Interviewer: The target is a DUF1949 domain-containing protein from Acetobacteraceae, possibly just one domain of it. Its sequence is: GGLVRAYGGTAAECLRTAPSRPLVPMCGLTFHCGFSEHALMRARLLAMDATIEAETFGADGVDLRITLPQAREEEARARITDITRGQAVIRVVEDPDPETH

The starting binder is a nanobody, numbered sequentially rather than by an antibody scheme: QVQLQQSGGGLVQAGGSLRLSCAASGRLSDLLAVGWFRQAPGKEREFVGGILIDSGVTTYADSVRGRFTISRDDAKATVYLQMNSLKPEDTAVYYCATTNPPGRVSAAESYEIWGQGTQVTVSS

Backbone model:
């Protein structure tokens, strides 16, 4: 016997509760990194699915604002601290811009 | 608004030790970082060392690394600068500072709130 598809296009189709799209709790972080740190910073943050919301280039480096799931905040903080060798002062943004973008 | 009250300091012979205190009017956990800076007469203010409150990670200027240590007492809302093997060139007014905006722990412009300053004099 082969596999039998139980799917049929009948009225007996499984009803799906279509919840409103759940909002994943998000956190926002702002911090500064130097120009020499910036490429690695971007690569590491994007690899953990952080969104870079803003980059402001100044005389000494780059000010970044990122968002990511709240569950990953401590991991992101650790990476930012490691990459900046303890220099970055990280601020939590209380009201990160939600998925309006 | 947080206030920082400094204490400690004074006159000590070269090779000696002093501990500076920086007491916050609120909880240390409400701060992002505490930095120590110093300014000798006729010189620009320079970074000495700092601590990221959340992680506990410390950073020091090369001129003091291995001789100075930052620690904290959360119950007293106080950050300490332990200064060992003091040299005459460590003579300066020492300031602690804290920040709320993003920045770098070693950059004085990142700090908005400063303590009143404490004189340290190291005699040869």
């Amino acid at each position: 016997g082969g596999l039998v598809r139980a799917y049929g296009g009948t009225a007996a189709e499984c009803l799906r509760t279509a919840p409103s799209r759940p909002l994943v709790p998000m956190c926002g972080l702002t911090f500064h990194c130097g120009f020499s740190e910036h490429a690695l910073m971007r690569a590491r943050l994007l690899a953990m699915d952080a969104t870079i919301e803003a980059e402001t280039f100044g005389a000494d480096g780059v000010d970044l604002r990122i968002t990511l799931p709240q569950a990953r905040e401590e991991e992101a903080r650790a990476r930012i601290t490691d990459i900046t060798r303890g220099q970055a002062v990280i601020r939590v943004v209380e009201d990160p811009d939600p998925e309006t973008h | 608004q947080v206030q920082l009250q400094q204490s400690g300091g004074g006159l000590v012979q070269a090779g000696g030790s002093l501990r500076l205190s920086c007491a916050a009017s609120g909880r240390l956990s409400d701060l992002l970082a505490v930095g120590w800076f110093r300014q000798a007469p006729g010189k620009e203010r320079e970074f000495v060392g700092g601590i990221l409150i959340d992680s506990g990670v410390t950073t020091y200027a090369d001129s003091v690394r291995g001789r100075f240590t930052i620690s904290r007492d959360d119950a007293k809302a106080t950050v300490y600068l332990q200064m060992n093997s003091l040299k005459p060139e460590d003579t300066a007014v020492y300031y602690c500072a804290t920040t709320n905006p993003p920045g770098r722990v070693s950059a004085a412009e990142s700090y908005e709130i400063w303590g009143q300053g404490t004189q340290v004099t190291v005699s040869s």

Where does it sit?

Designer: Against the target's loop around Gly86 to Arg91, a strand carrying Thr30 to His32, and neighbouring helices. All structures and binding outcomes here are computer predictions, not measurements.

Interviewer: The first candidate has glutamate in place of both Ala33 and Thr99, and serine in place of Pro102. How does it fare?

Designer: It scores far below the start. The binder's Ala33 and Thr99 rested on target Val89, and Pro102 on Thr30 and Phe31. Now no reliable pose emerges. Charges beside a greasy valine may be costly, but the three changes can't be separated.

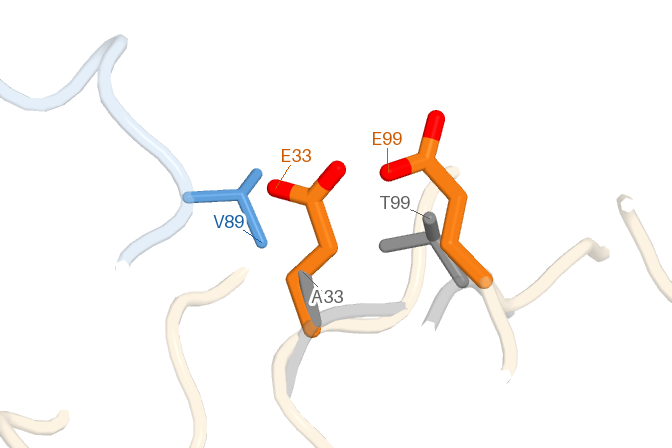
Glutamates at binder positions 33 and 99 near Val89, with old side chains gray, new ones orange and target residues blue. Throughout, dashed lines are the polar contacts of just the one model drawn; the text goes by what most predictions agree on, which may be fewer bonds.

Interviewer: What about glycine in place of Ser106, in CDR3?

Designer: That is much less likely to bind, by the model. Serine hydrogen-bonded to target Gln87 through both backbone and side chain. Glycine loses the hydroxyl and adds flexibility, either of which might explain why the placement becomes uncertain.

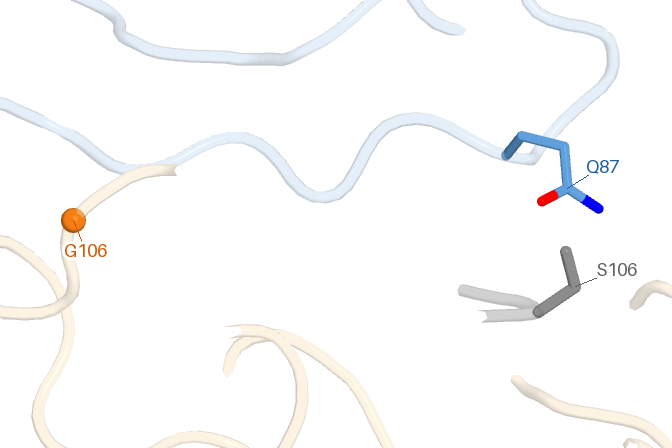
Glycine in place of Ser106, with target Gln87.

Interviewer: And arginine in place of Pro101?

Designer: It far outperforms the start in silico and becomes the best design so far. The contacts don't explain it: proline grazed target Val89 and Arg91, arginine only grazes Val89, and binder Thr59 loses its hydrogen bond to Gly86.

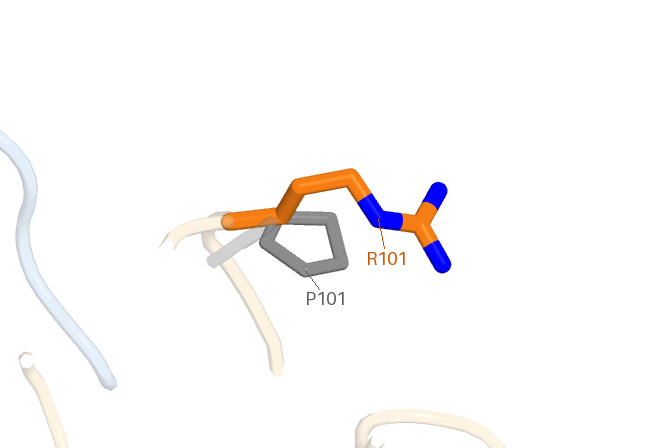
Arginine in place of Pro101, with no target residue near enough to draw.

Interviewer: Keeping Arg101, what about methionine in place of Ala33, phenylalanine in place of Leu52 and glutamate in place of Asp54?

Designer: We expect a much weaker binder. Ala33 and Leu52 lay against target Val89, and Asp54 formed a salt bridge with Arg77. All three replacements are larger, so crowding may be why no convincing complex forms.

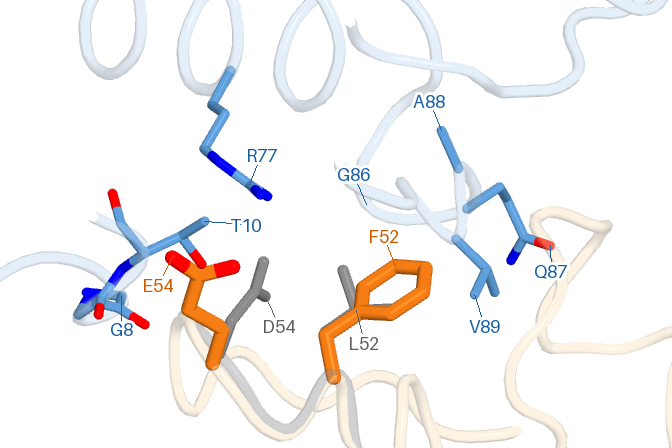
Phenylalanine at binder position 52 and glutamate at 54, with target Arg77, Gly86 and Val89.

Interviewer: Phenylalanine in place of Leu32, in CDR1?

Designer: It scores far below the best design so far. Leucine nestled against target Val89 and Arg91. The ring is also hydrophobic but yields no dependable pose, suggesting that shape matters here.

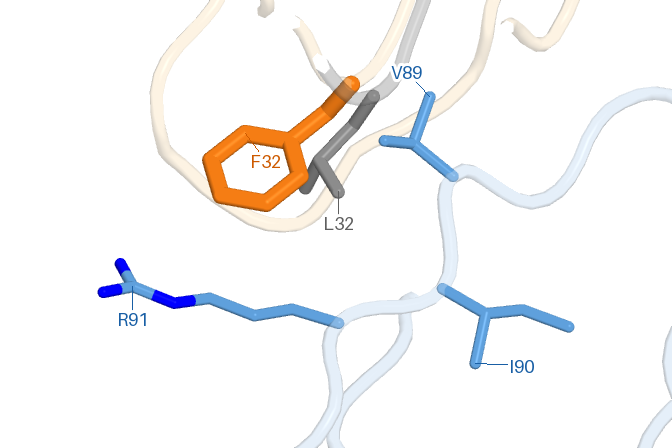
Phenylalanine in place of Leu32, with target Val89, Ile90 and Arg91.

Interviewer: Leucine in place of Pro102?

Designer: It underperforms in silico. Leucine keeps proline's contacts with target Thr30, Phe31 and Arg91 and adds Asp63, while binder Val105 gains a backbone hydrogen bond to Gln87. But binder Ala33 leaves Val89, which may offset those gains.

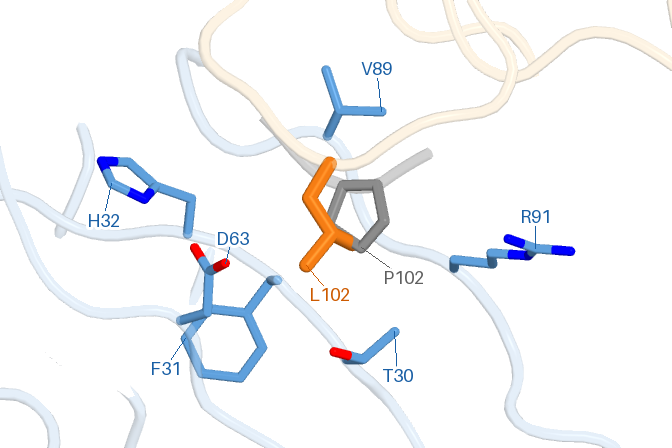
Leucine in place of Pro102, with target Thr30, Phe31, Asp63 and Arg91.

Interviewer: Lysine in place of Asp54, aspartate in place of Asn100 and isoleucine in place of Pro102?

Designer: This is expected to be a stronger binder, and all three carry forward in the best design so far. Lys54 trades the salt bridge with target Arg77 for one with Glu74, while lying against Arg77. Position 100 skims Arg91 before and after. Ile102 keeps Thr30 and Phe31, exchanging Arg91 for Asp63. The new charge pairing or packing could help, but neither is isolated.

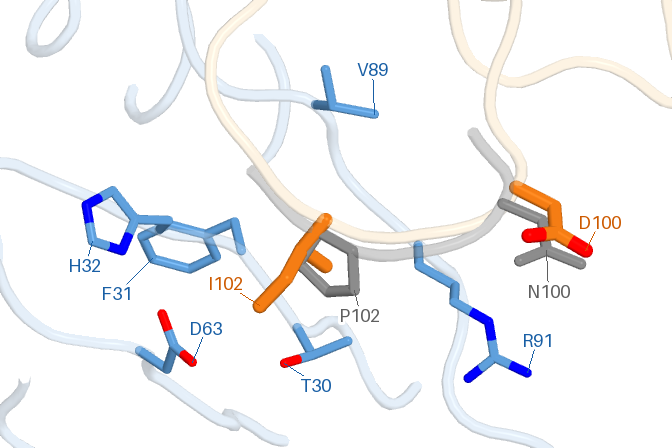
Isoleucine at binder position 102 and aspartate at 100, with target Thr30, Phe31, Asp63 and Arg91.

Interviewer: From there, tyrosine in place of Arg104?

Designer: Binding becomes far less likely, by the model. Arginine lay along target His32 and Gln87 and paired with Glu37. Neutral tyrosine cannot make that salt bridge, and it turns up elsewhere, against the target's Ala54 and Thr56.

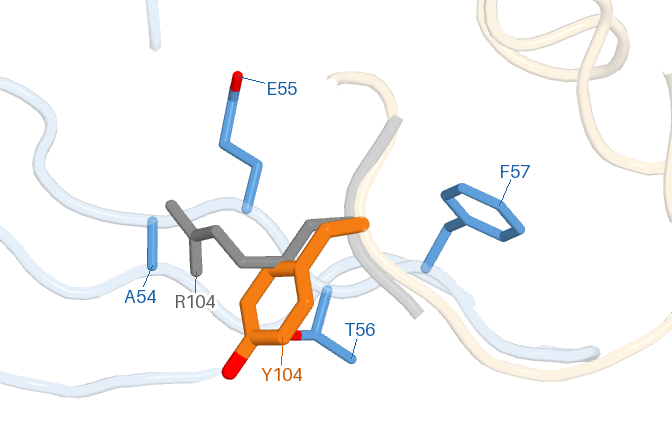
Tyrosine in place of Arg104, with target Ala54, Glu55, Thr56 and Phe57.

Interviewer: In CDR2, tyrosine in place of Leu52, arginine in place of Lys54 and isoleucine in place of Val57?

Designer: The candidate scores far below the best design so far, with no trustworthy pose. The originals met target Gly86 and Val89, Glu74 and Arg77, and Thr81, respectively. Charge is preserved, so added bulk is a possible cause.

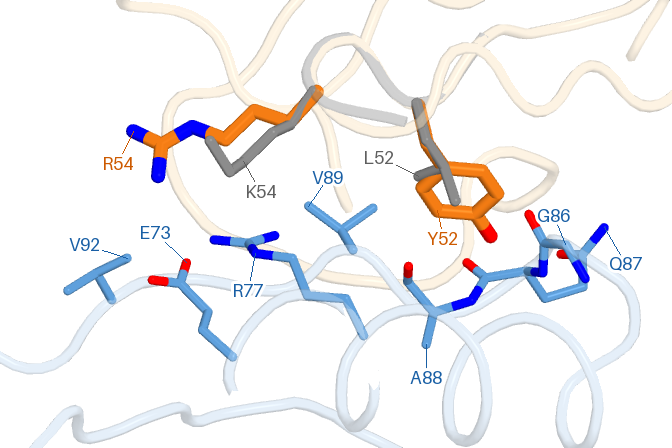
Tyrosine at binder position 52 and arginine at 54, with target Glu73, Arg77, Gly86 and Val89.

Interviewer: Isoleucine in place of Leu52, leucine in place of Ile102 and glycine in place of Ser106?

Designer: It underperforms badly in silico, and docks differently. Position 52 leaves target Gly86 and Val89 for Phe35 and Phe57, position 102 moves to Thr56, and Gly106 holds no lasting contact. That glycine already hurt alone, so the other two needn't be responsible.

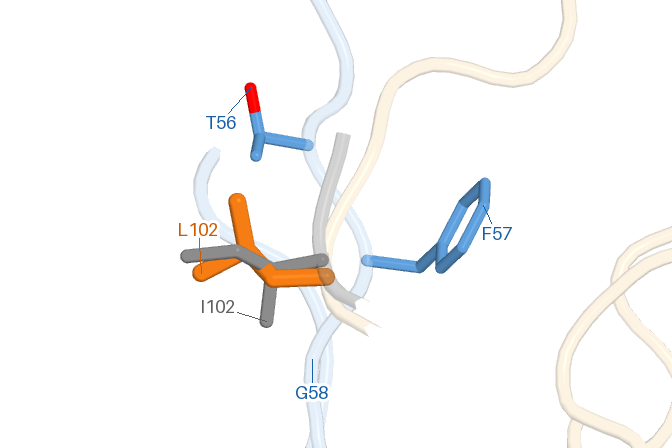
Leucine in place of Ile102, with target Thr56, Phe57 and Gly58.

Interviewer: And tyrosine in place of Leu52 by itself?

Designer: A far weaker binder is expected. The nanobody repositions, with tyrosine touching target His38 and Phe57 and hydrogen-bonding to Glu55. Leucine's spot over Gly86 and Val89 probably suits a large, polar-tipped ring poorly.

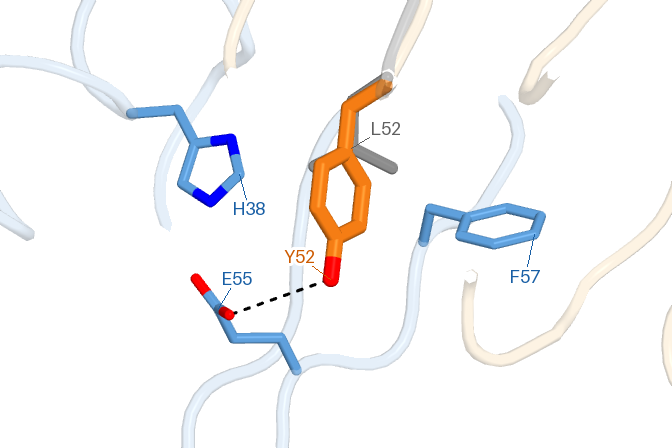
Tyrosine in place of Leu52, with target His38, Glu55 and Phe57.

Interviewer: Threonine in place of Leu32, leucine in place of Ala33 and glutamate in place of Asp100?

Designer: Together they score far below the best design so far, and the model finds no clear placement. Asp100 only brushed target Arg91, whereas Leu32 and Ala33 both covered Val89. Shrinking one and enlarging the other may spoil that fit.

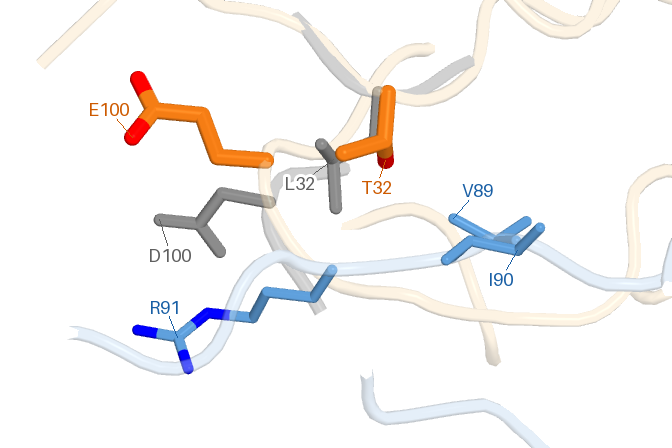
Threonine at binder position 32 and glutamate at 100, with target Val89, Ile90 and Arg91.

Interviewer: Tryptophan in place of Thr59?

Designer: By the model, it is much less likely to bind. Threonine's hydrogen bond to the target's Gly86 backbone, present again in the best design so far, disappears. Tryptophan, perhaps too large there, meets His38 and hydrogen-bonds to Glu55 in another pose.

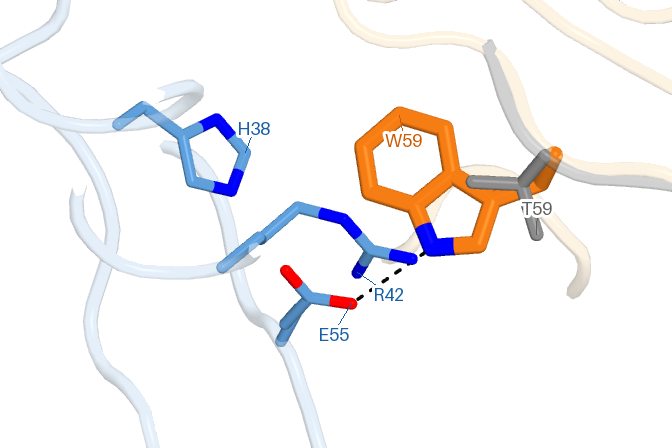
Tryptophan in place of Thr59, with target His38, Arg42 and Glu55.

Interviewer: Asparagine in place of Gly103?

Designer: In silico it underperforms by a wide margin, without a settled pose. Glycine made a backbone-to-backbone hydrogen bond with target Val89. That close approach may leave no room for a side chain.

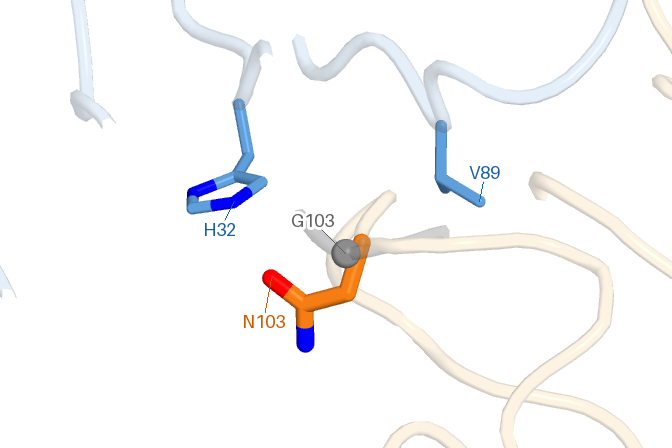
Asparagine in place of Gly103, with target His32 and Val89.

Interviewer: Aspartate in place of Leu52, glutamine in place of Thr99 and valine in place of Ile102?

Designer: This should be a much weaker binder, as predicted. Asp52 swaps packing on target Gly86 and Val89 for a hydrogen bond to Ile90's backbone. Val102 keeps Thr30 and Phe31 but loses Asp63. Binder Gln99 and Val105 now press on Val89, while Leu32 lets go. Losing both leucine contacts there plausibly outweighs the gains.

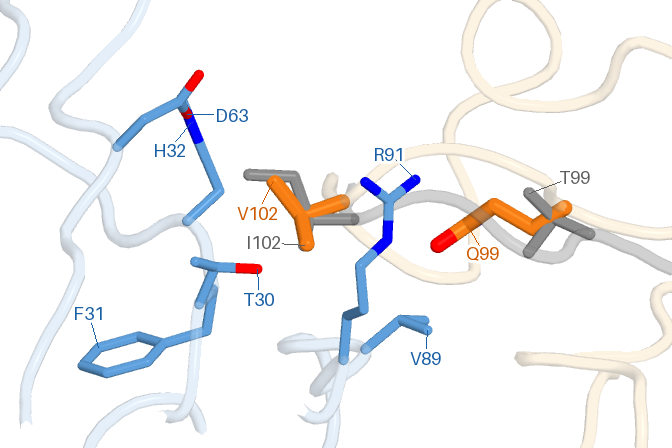
Valine at binder position 102 and glutamine at 99, with target Thr30, Phe31, Asp63 and Val89.

Interviewer: Methionine in place of Leu52, leucine in place of Ile102 and aspartate in place of Gly103?

Designer: It scores far below the best design so far and has no credible pose. The first two stay hydrophobic, but aspartate adds bulk and charge where glycine met target Val89. It is a likely culprit, though not isolated.

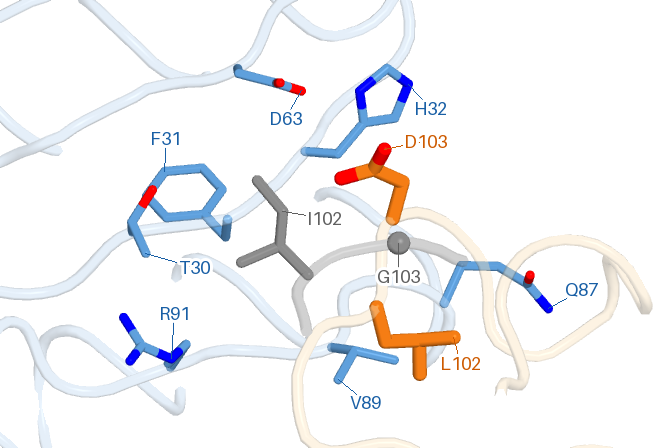
Leucine at binder position 102 and aspartate at 103, with target Thr30, Phe31, His32 and Val89.

Interviewer: Tyrosine in place of Gly103?

Designer: That is far less likely to bind, by the model, with no definite placement. Polar, acidic and aromatic replacements fare alike, suggesting that bonding to target Val89 needs glycine's smallness or backbone freedom.

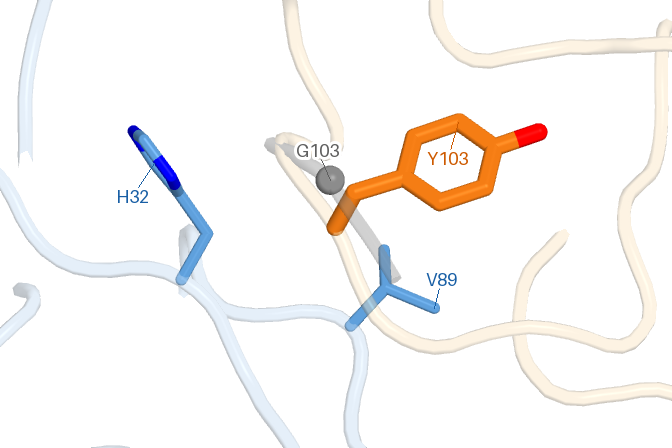
Tyrosine in place of Gly103, with target His32 and Val89.

Interviewer: Which design is best overall?

Designer: The one with Lys54, Asp100, Arg101 and Ile102. It far outperforms the start in silico, with a confidently predicted interface: QVQLQQSGGGLVQAGGSLRLSCAASGRLSDLLAVGWFRQAPGKEREFVGGILIKSGVTTYADSVRGRFTISRDDAKATVYLQMNSLKPEDTAVYYCATTDRIGRVSAAESYEIWGQGTQVTVSS

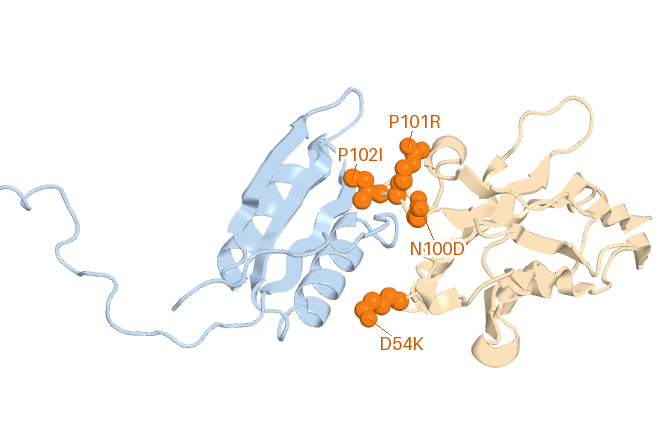
The final complex, target pale blue and binder pale orange, with changed side chains as orange spheres.

Interviewer: So what does this target want?

Designer: The predictions favor a snug, nonpolar cover for target Val89, made by binder Leu32, Ala33 and Leu52. In CDR3, they favor Gly103 bonding to Val89's backbone, Val105 and Ser106 holding Gln87, and positively charged Arg104 pairing with Glu37. In CDR2, compact Val57 meets Thr81 and Thr59 bonds to Gly86. Lys54 by Glu74, Asp100, and hydrophobic Ile102 on Thr30 and Phe31 are supported only as a set, while Arg101 helps for reasons the contacts don't reveal. The predictions argue against aromatic rings at binder positions 32, 52, 59 and 104, any side chain at 103, and glycine at 106.